The starting design was a 121-residue nanobody set against a YcgL domain-containing protein from Marinobacter guineae. Its CDR1, CDR2 and nearby framework cradled a target loop, CDR2 lysines reached toward acidic side chains, and CDR3 lay along a target strand.

Target sequence: MTHHFAVCTNNEGFEASLEPRKLYQVVEDEAAASHGMMRIIDESGEDYLYPAQLFTRLELPETLEKQLSDVA

Starting nanobody: QVQLVESGGGLVQAGGSLRLSCAASGFTERIISMAWYRQAPGKEREWVAAIKLKSGKTRYADSVKGRFTISRDNAKNTVYLQMNSLKPEDTAVYYCNVLALSESGGIINYWGQGTQVTVSA

The cradled target loop included Glu15, Ala16 and Ser17, and the strand Tyr48, Leu49 and Tyr50. Numbering is sequential along each chain, with no antibody scheme. All structures and binding outcomes here were computed, not measured. Each candidate was built on the baseline, the best design so far, and only a predicted improvement was carried forward.

## Candidate 1: S33P and L99F

Binder Ser33 hydrogen-bonded to the backbone of target Ala16, while binder Leu99 rested against Ala16 and Ser17. Modelled with the target, the S33P/L99F variant seemed a weaker binder. It had no reliable pose, perhaps because proline or the larger ring fitted the loop poorly.

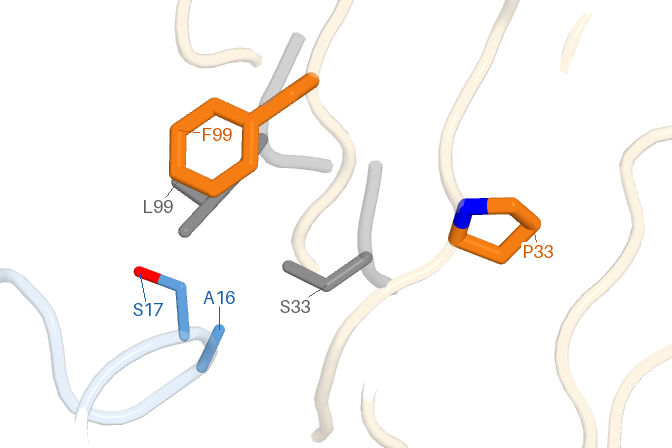
S33P and L99F overlaid on the baseline pose by target Ala16 and Ser17, with old side chains gray, new ones orange and target residues blue. Only one of the repeated predictions is pictured each time, with dashes for its possible hydrogen bonds; the discussion ignores those that don't recur across predictions.

## Candidate 2: G105F

In CDR3, Gly105 made a backbone-to-backbone hydrogen bond with target Leu49. The prediction placed G105F below the baseline. No convincing complex emerged, so a bulky ring may disturb this pairing.

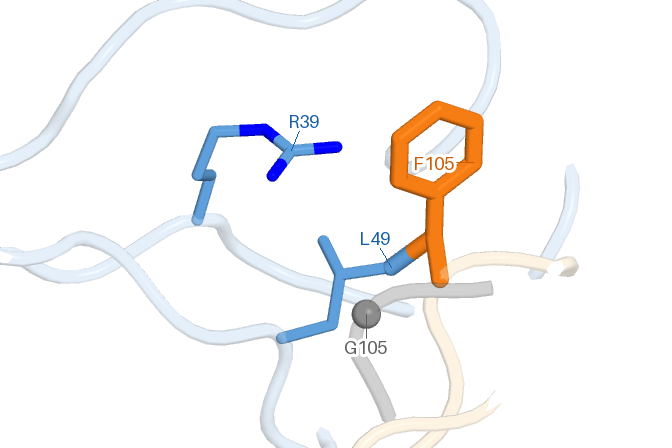
G105F beside target Arg39 and Leu49.

## Candidate 3: G105V and I107M

These mutations replaced the same glycine and binder Ile107, which lay against target Tyr48 and Tyr50. The variant was predicted to engage less strongly than the baseline. Its placement was uncertain, and neither mutation could be blamed alone.

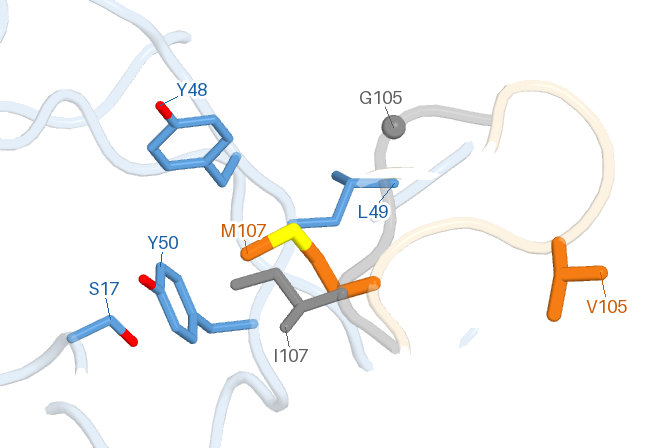
G105V and I107M overlaid on the baseline pose near target Tyr48, Leu49 and Tyr50.

## Candidate 4: S55W and L101Y

Ser55 in CDR2 had no consistent partner, while Leu101 in CDR3 touched target Tyr48. Together, S55W and L101Y were computed to be binding-neutral. Tryptophan hydrogen-bonded to the target backbone at Ser44, and tyrosine at Leu49. Binder Gly105 lost its own bond to Leu49, possibly offsetting the additions.

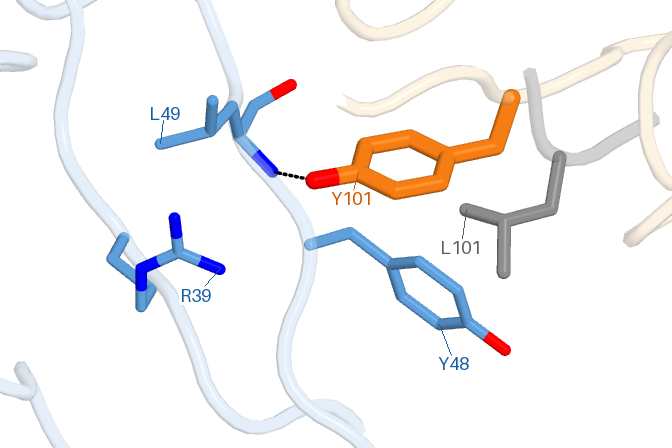
L101Y with target Arg39, Tyr48 and Leu49.

## Candidate 5: A50L and L101T

Binder Ala50 sat against target Ala16, and binder Leu101 against target Tyr48. The modelled A50L/L101T variant appeared to bind more weakly. Its pose was unresolved, though leucine may have crowded a space suited to alanine.

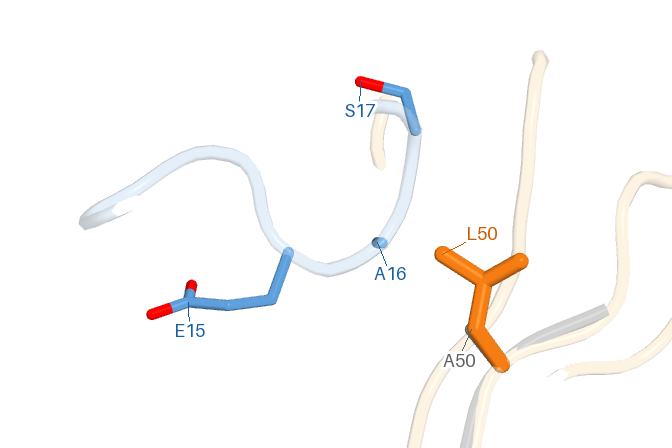
A50L overlaid on the baseline pose by target Glu15, Ala16 and Ser17.

## Candidate 6: R59K and G106P

Arg59 in CDR2 hydrogen-bonded to the target backbone at Glu15 and Leu18, while Gly106 in CDR3 grazed target Leu49. R59K with G106P fell below the baseline in predicted binding. No dependable pose was found. Lysine may not reproduce arginine's spread of hydrogen bonds, or proline may have strained CDR3.

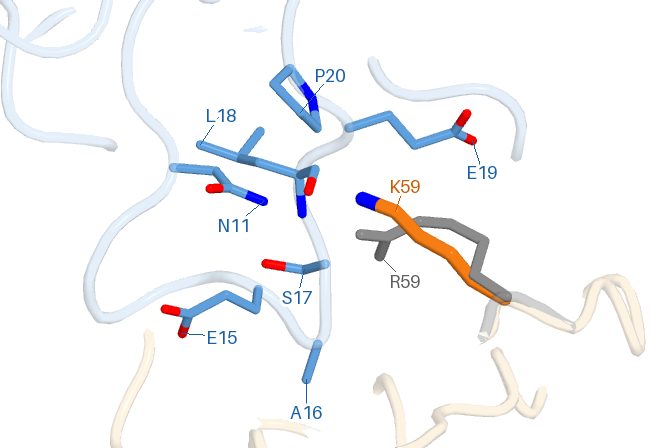
R59K overlaid on the baseline pose near target Glu15, Leu18 and Glu19.

## Candidate 7: G106L and I107V

Binder Gly106 only brushed target Leu49, and its neighbour Ile107 leaned on target Tyr48 and Tyr50. The G106L/I107V variant was predicted to engage more strongly and became the baseline. Leucine reached target Met37, while valine kept both tyrosines and added target Phe14. Broader hydrophobic contact probably explained the pair's advantage.

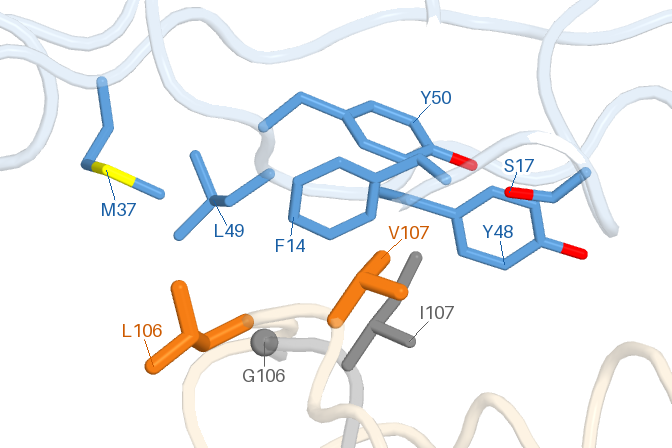
G106L and I107V among target Phe14, Met37, Tyr48 and Tyr50.

## Candidate 8: K52L

Lys52 in CDR2 formed salt bridges with target Asp42 and Glu43 and hydrogen-bonded to the backbone of target Ser17. K52L was a predicted loss for binding. The variant could not be placed reliably, plausibly because leucine offers neither the charge nor the side-chain donor for this acidic patch.

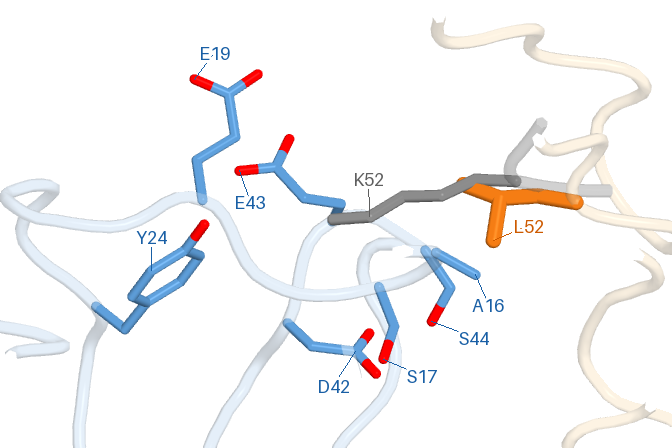
K52L facing target Ser17, Asp42 and Glu43.

## Candidate 9: S55T and L99E

Binder Ser55 skimmed target Glu43, while Leu99 in CDR3 touched target Phe14, Ala16 and Ser17. In the model, S55T with L99E seemed a stronger binder, and both mutations were kept. Threonine met target Ser44, and glutamate hydrogen-bonded to target Ser17 and the Ala16 backbone. Satisfying the loop's polar groups likely helped, although neither mutation was tested alone.

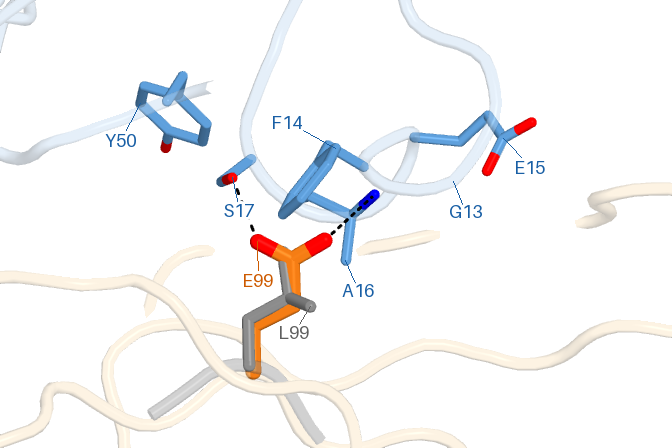
L99E beside target Phe14, Ala16 and Ser17.

## Candidate 10: L101A

This mutation trimmed the binder leucine resting on target Tyr48. The prediction put L101A above the baseline, and it was carried forward. Alanine still touched the tyrosine, while binder Ser33 and Glu99 gained hydrogen bonds to target Ser17, the glutamate giving up its bond to Ala16. The smaller side chain may have let the surfaces settle together.

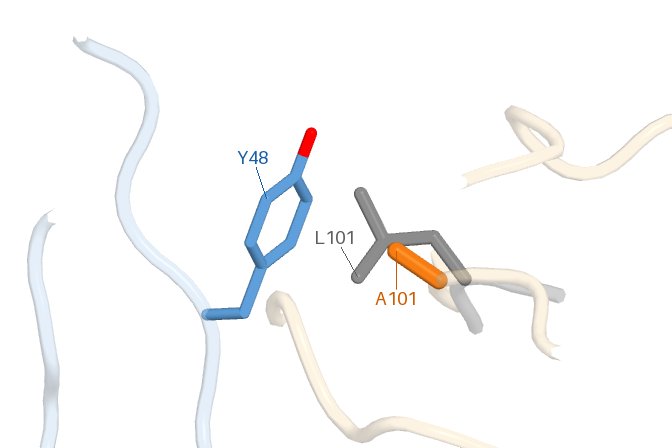
L101A against target Tyr48.

## Candidate 11: S33P and E99K

Binder Ser33 and Glu99 both touched target Ala16 and hydrogen-bonded to Ser17. The S33P/E99K variant was predicted to engage far less strongly. It lacked a trustworthy pose, but losing both the hydroxyl and the carboxylate probably dismantled that polar network.

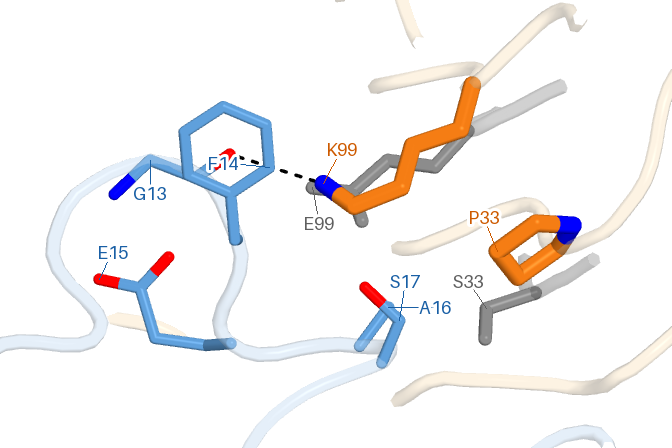
S33P and E99K along target Gly13 to Ser17.

## Candidate 12: S33A

In CDR1, Ser33 hydrogen-bonded to target Ser17 and the Ala16 backbone. S33A was computed to be binding-neutral and was set aside. Alanine nestled against both residues, and binder Glu99 shifted its backbone partner from target Ser17 to Ala16. The hydroxyl was apparently dispensable.

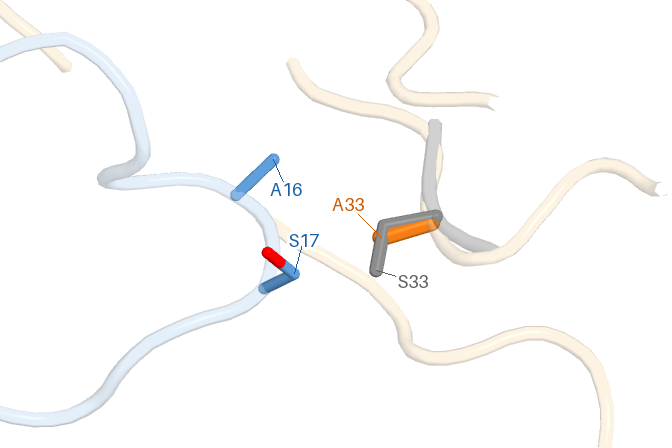
S33A beside target Ala16 and Ser17.

## Candidate 13: I31F and S33A

The same serine mutation was paired with I31F, at a CDR1 position with no lasting target contact. The modelled variant appeared to bind more strongly and became the baseline. Alanine again met target Ala16 and Ser17, phenylalanine found no steady partner, and binder Arg30 lost its salt bridge to target Glu46. Since S33A alone was neutral, I31F seemed to matter, but the contacts did not explain how.

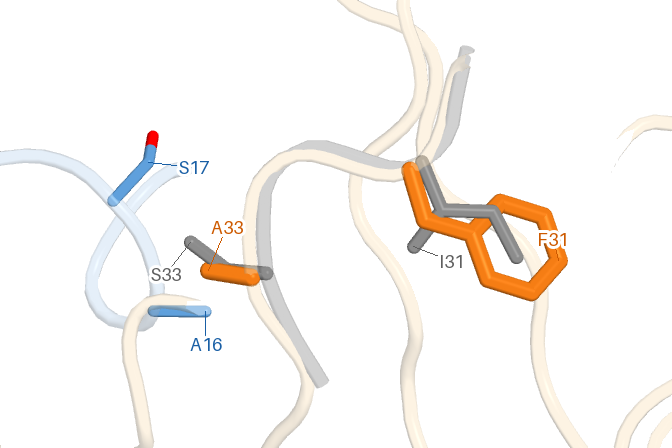
I31F and S33A with target Ala16 and Ser17.

## Candidate 14: E99D

Binder Glu99 touched target Phe14 and hydrogen-bonded to Ala16 and Ser17. E99D came out level with the baseline in predicted binding, so glutamate stayed. The shorter aspartate concentrated its contacts on target Ser17, suggesting that either acid could serve this loop.

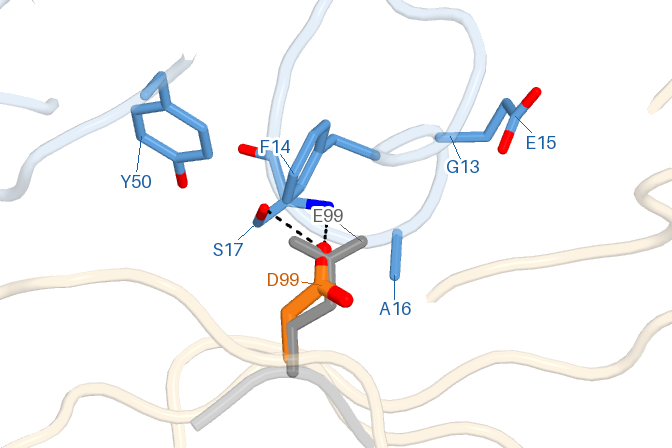
E99D near target Phe14, Ala16 and Ser17.

## Candidate 15: G105N and V107P

Binder Gly105 and Val107 both paired with the backbone of target Leu49. The G105N/V107P variant was predicted to engage about as strongly as the baseline. Asparagine kept its pairing and added a bond to the backbone of target Asp47. Proline, which has no amide hydrogen, lost its pairing but retained the aromatic contacts, so the effects may have cancelled.

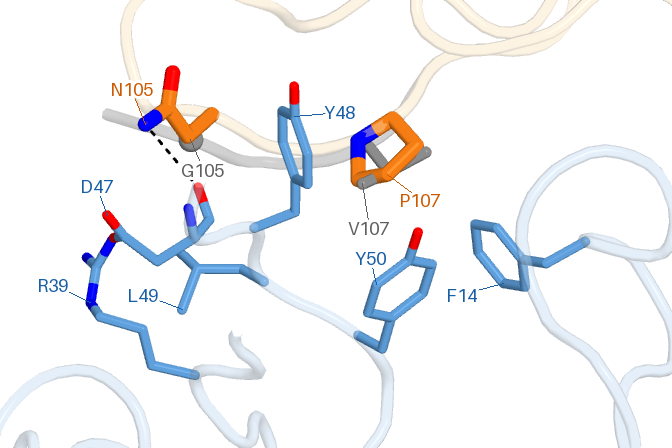
G105N and V107P by target Phe14 and Asp47 to Tyr50.

## Candidate 16: T55H and G105E

Binder Thr55 now only brushed target Glu43, while Gly105 still paired with target Leu49. T55H with G105E was a large predicted loss for binding. Histidine contacted target Glu43 and Ser44, and glutamate formed a salt bridge with target Arg39 but sat near Asp47. Repulsion between those acids may have outweighed the new contacts.

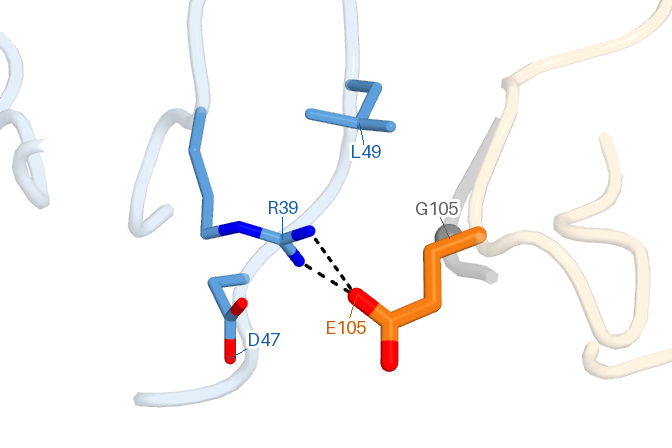
G105E among target Arg39, Asp47 and Leu49.

## Candidate 17: E99K and G105R

Binder Glu99 bonded to target Ala16 and Ser17, and Gly105 to target Leu49. Modelled in complex, E99K with G105R seemed a far weaker binder. Arginine gained a salt bridge to target Glu46, but lysine traded the glutamate's bonds for the backbone of target Gly13. Both candidates carrying E99K fared very poorly, implicating it without isolating it.

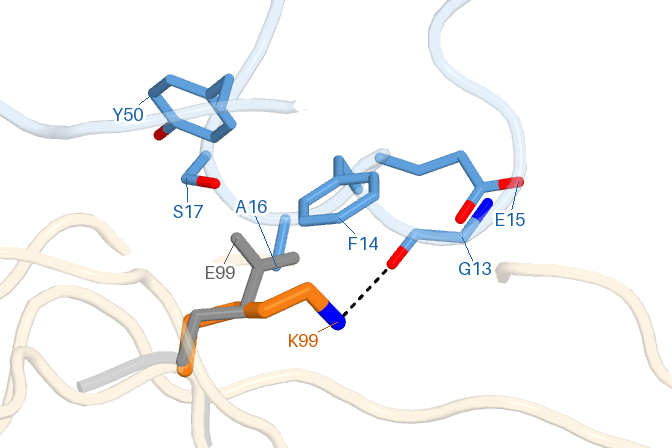
E99K with target Gly13, Phe14, Ala16 and Ser17.

## Candidate 18: K54R and S104D

Lys54 in CDR2 formed a salt bridge with target Glu46, and the backbone of Ser104 in CDR3 bonded to target Arg39. The prediction placed K54R with S104D level with the baseline. Arginine still touched target Ser44 and Glu46 without the bridge. Aspartate kept the backbone bond, which presumably depended little on the side chain.

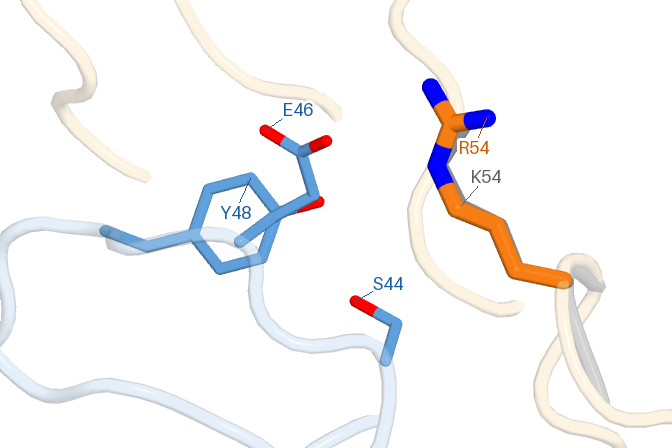
K54R near target Ser44, Glu46 and Tyr48.

## Candidate 19: A50M and R59H

Binder Ala50 touched target Ala16, while Arg59 bonded to the target backbone at Glu15 and Ala16. The A50M/R59H variant was predicted to engage less strongly. Methionine kept alanine's contact, but histidine bonded to target Glu19 instead of the backbone. That exchange, or methionine's bulk, may have been the cost.

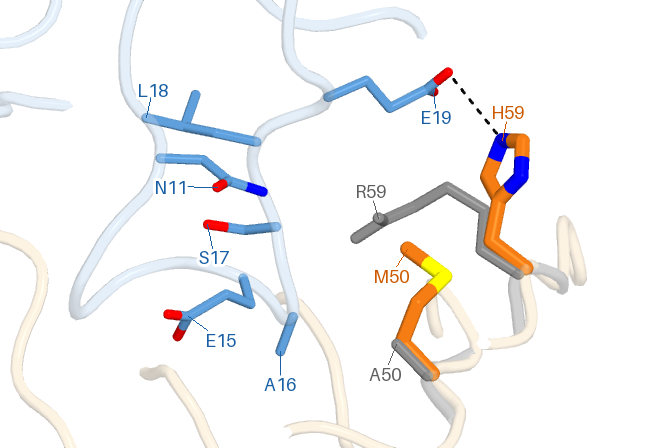
A50M and R59H beside target Glu15, Ala16 and Glu19.

## What this target wants

The best design was candidate 13, carrying I31F, S33A, S55T, L99E, L101A, G106L and I107V. Its interface was confidently modelled, and its predicted binding was far better than the starting design's.

Final nanobody: QVQLVESGGGLVQAGGSLRLSCAASGFTERFIAMAWYRQAPGKEREWVAAIKLKTGKTRYADSVKGRFTISRDNAKNTVYLQMNSLKPEDTAVYYCNVEAASESGLVINYWGQGTQVTVSA

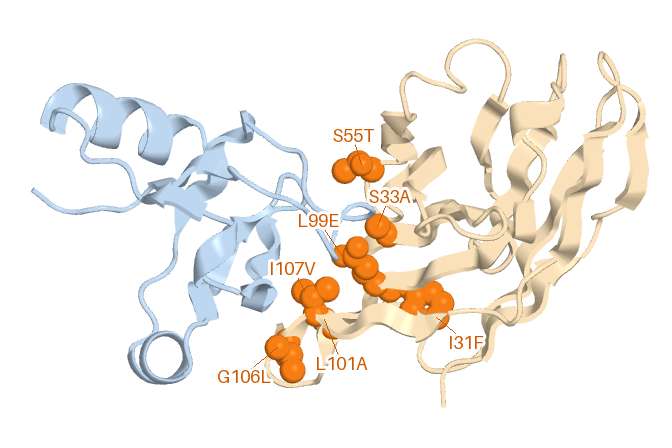
The final complex, with the target pale blue, the binder pale orange and side chains that differ from the start as orange spheres.

At the target's Glu15 to Ser17 loop, the predictions favor small binder residues at 33 and 50, an acid at 99 and arginine at 59, with framework Tyr37 and Trp47 against target Glu15. They also favor positive CDR2 side chains facing the target's acids, notably Lys52 opposite Asp42 and Glu43, with lysine or arginine at 54.

Along the target strand, they favor alanine at binder position 101, backbone pairing with target Leu49 through Gly105, and hydrophobic side chains at 106 and 107 to cover target Met37, Phe14, Tyr48 and Tyr50.

The clearest mutations to avoid are K52L and G105F. Proline at 33, lysine at 99, bulk at 50, replacement of Arg59 and charge at 105 also looked unfavorable, though each was seen only alongside another mutation.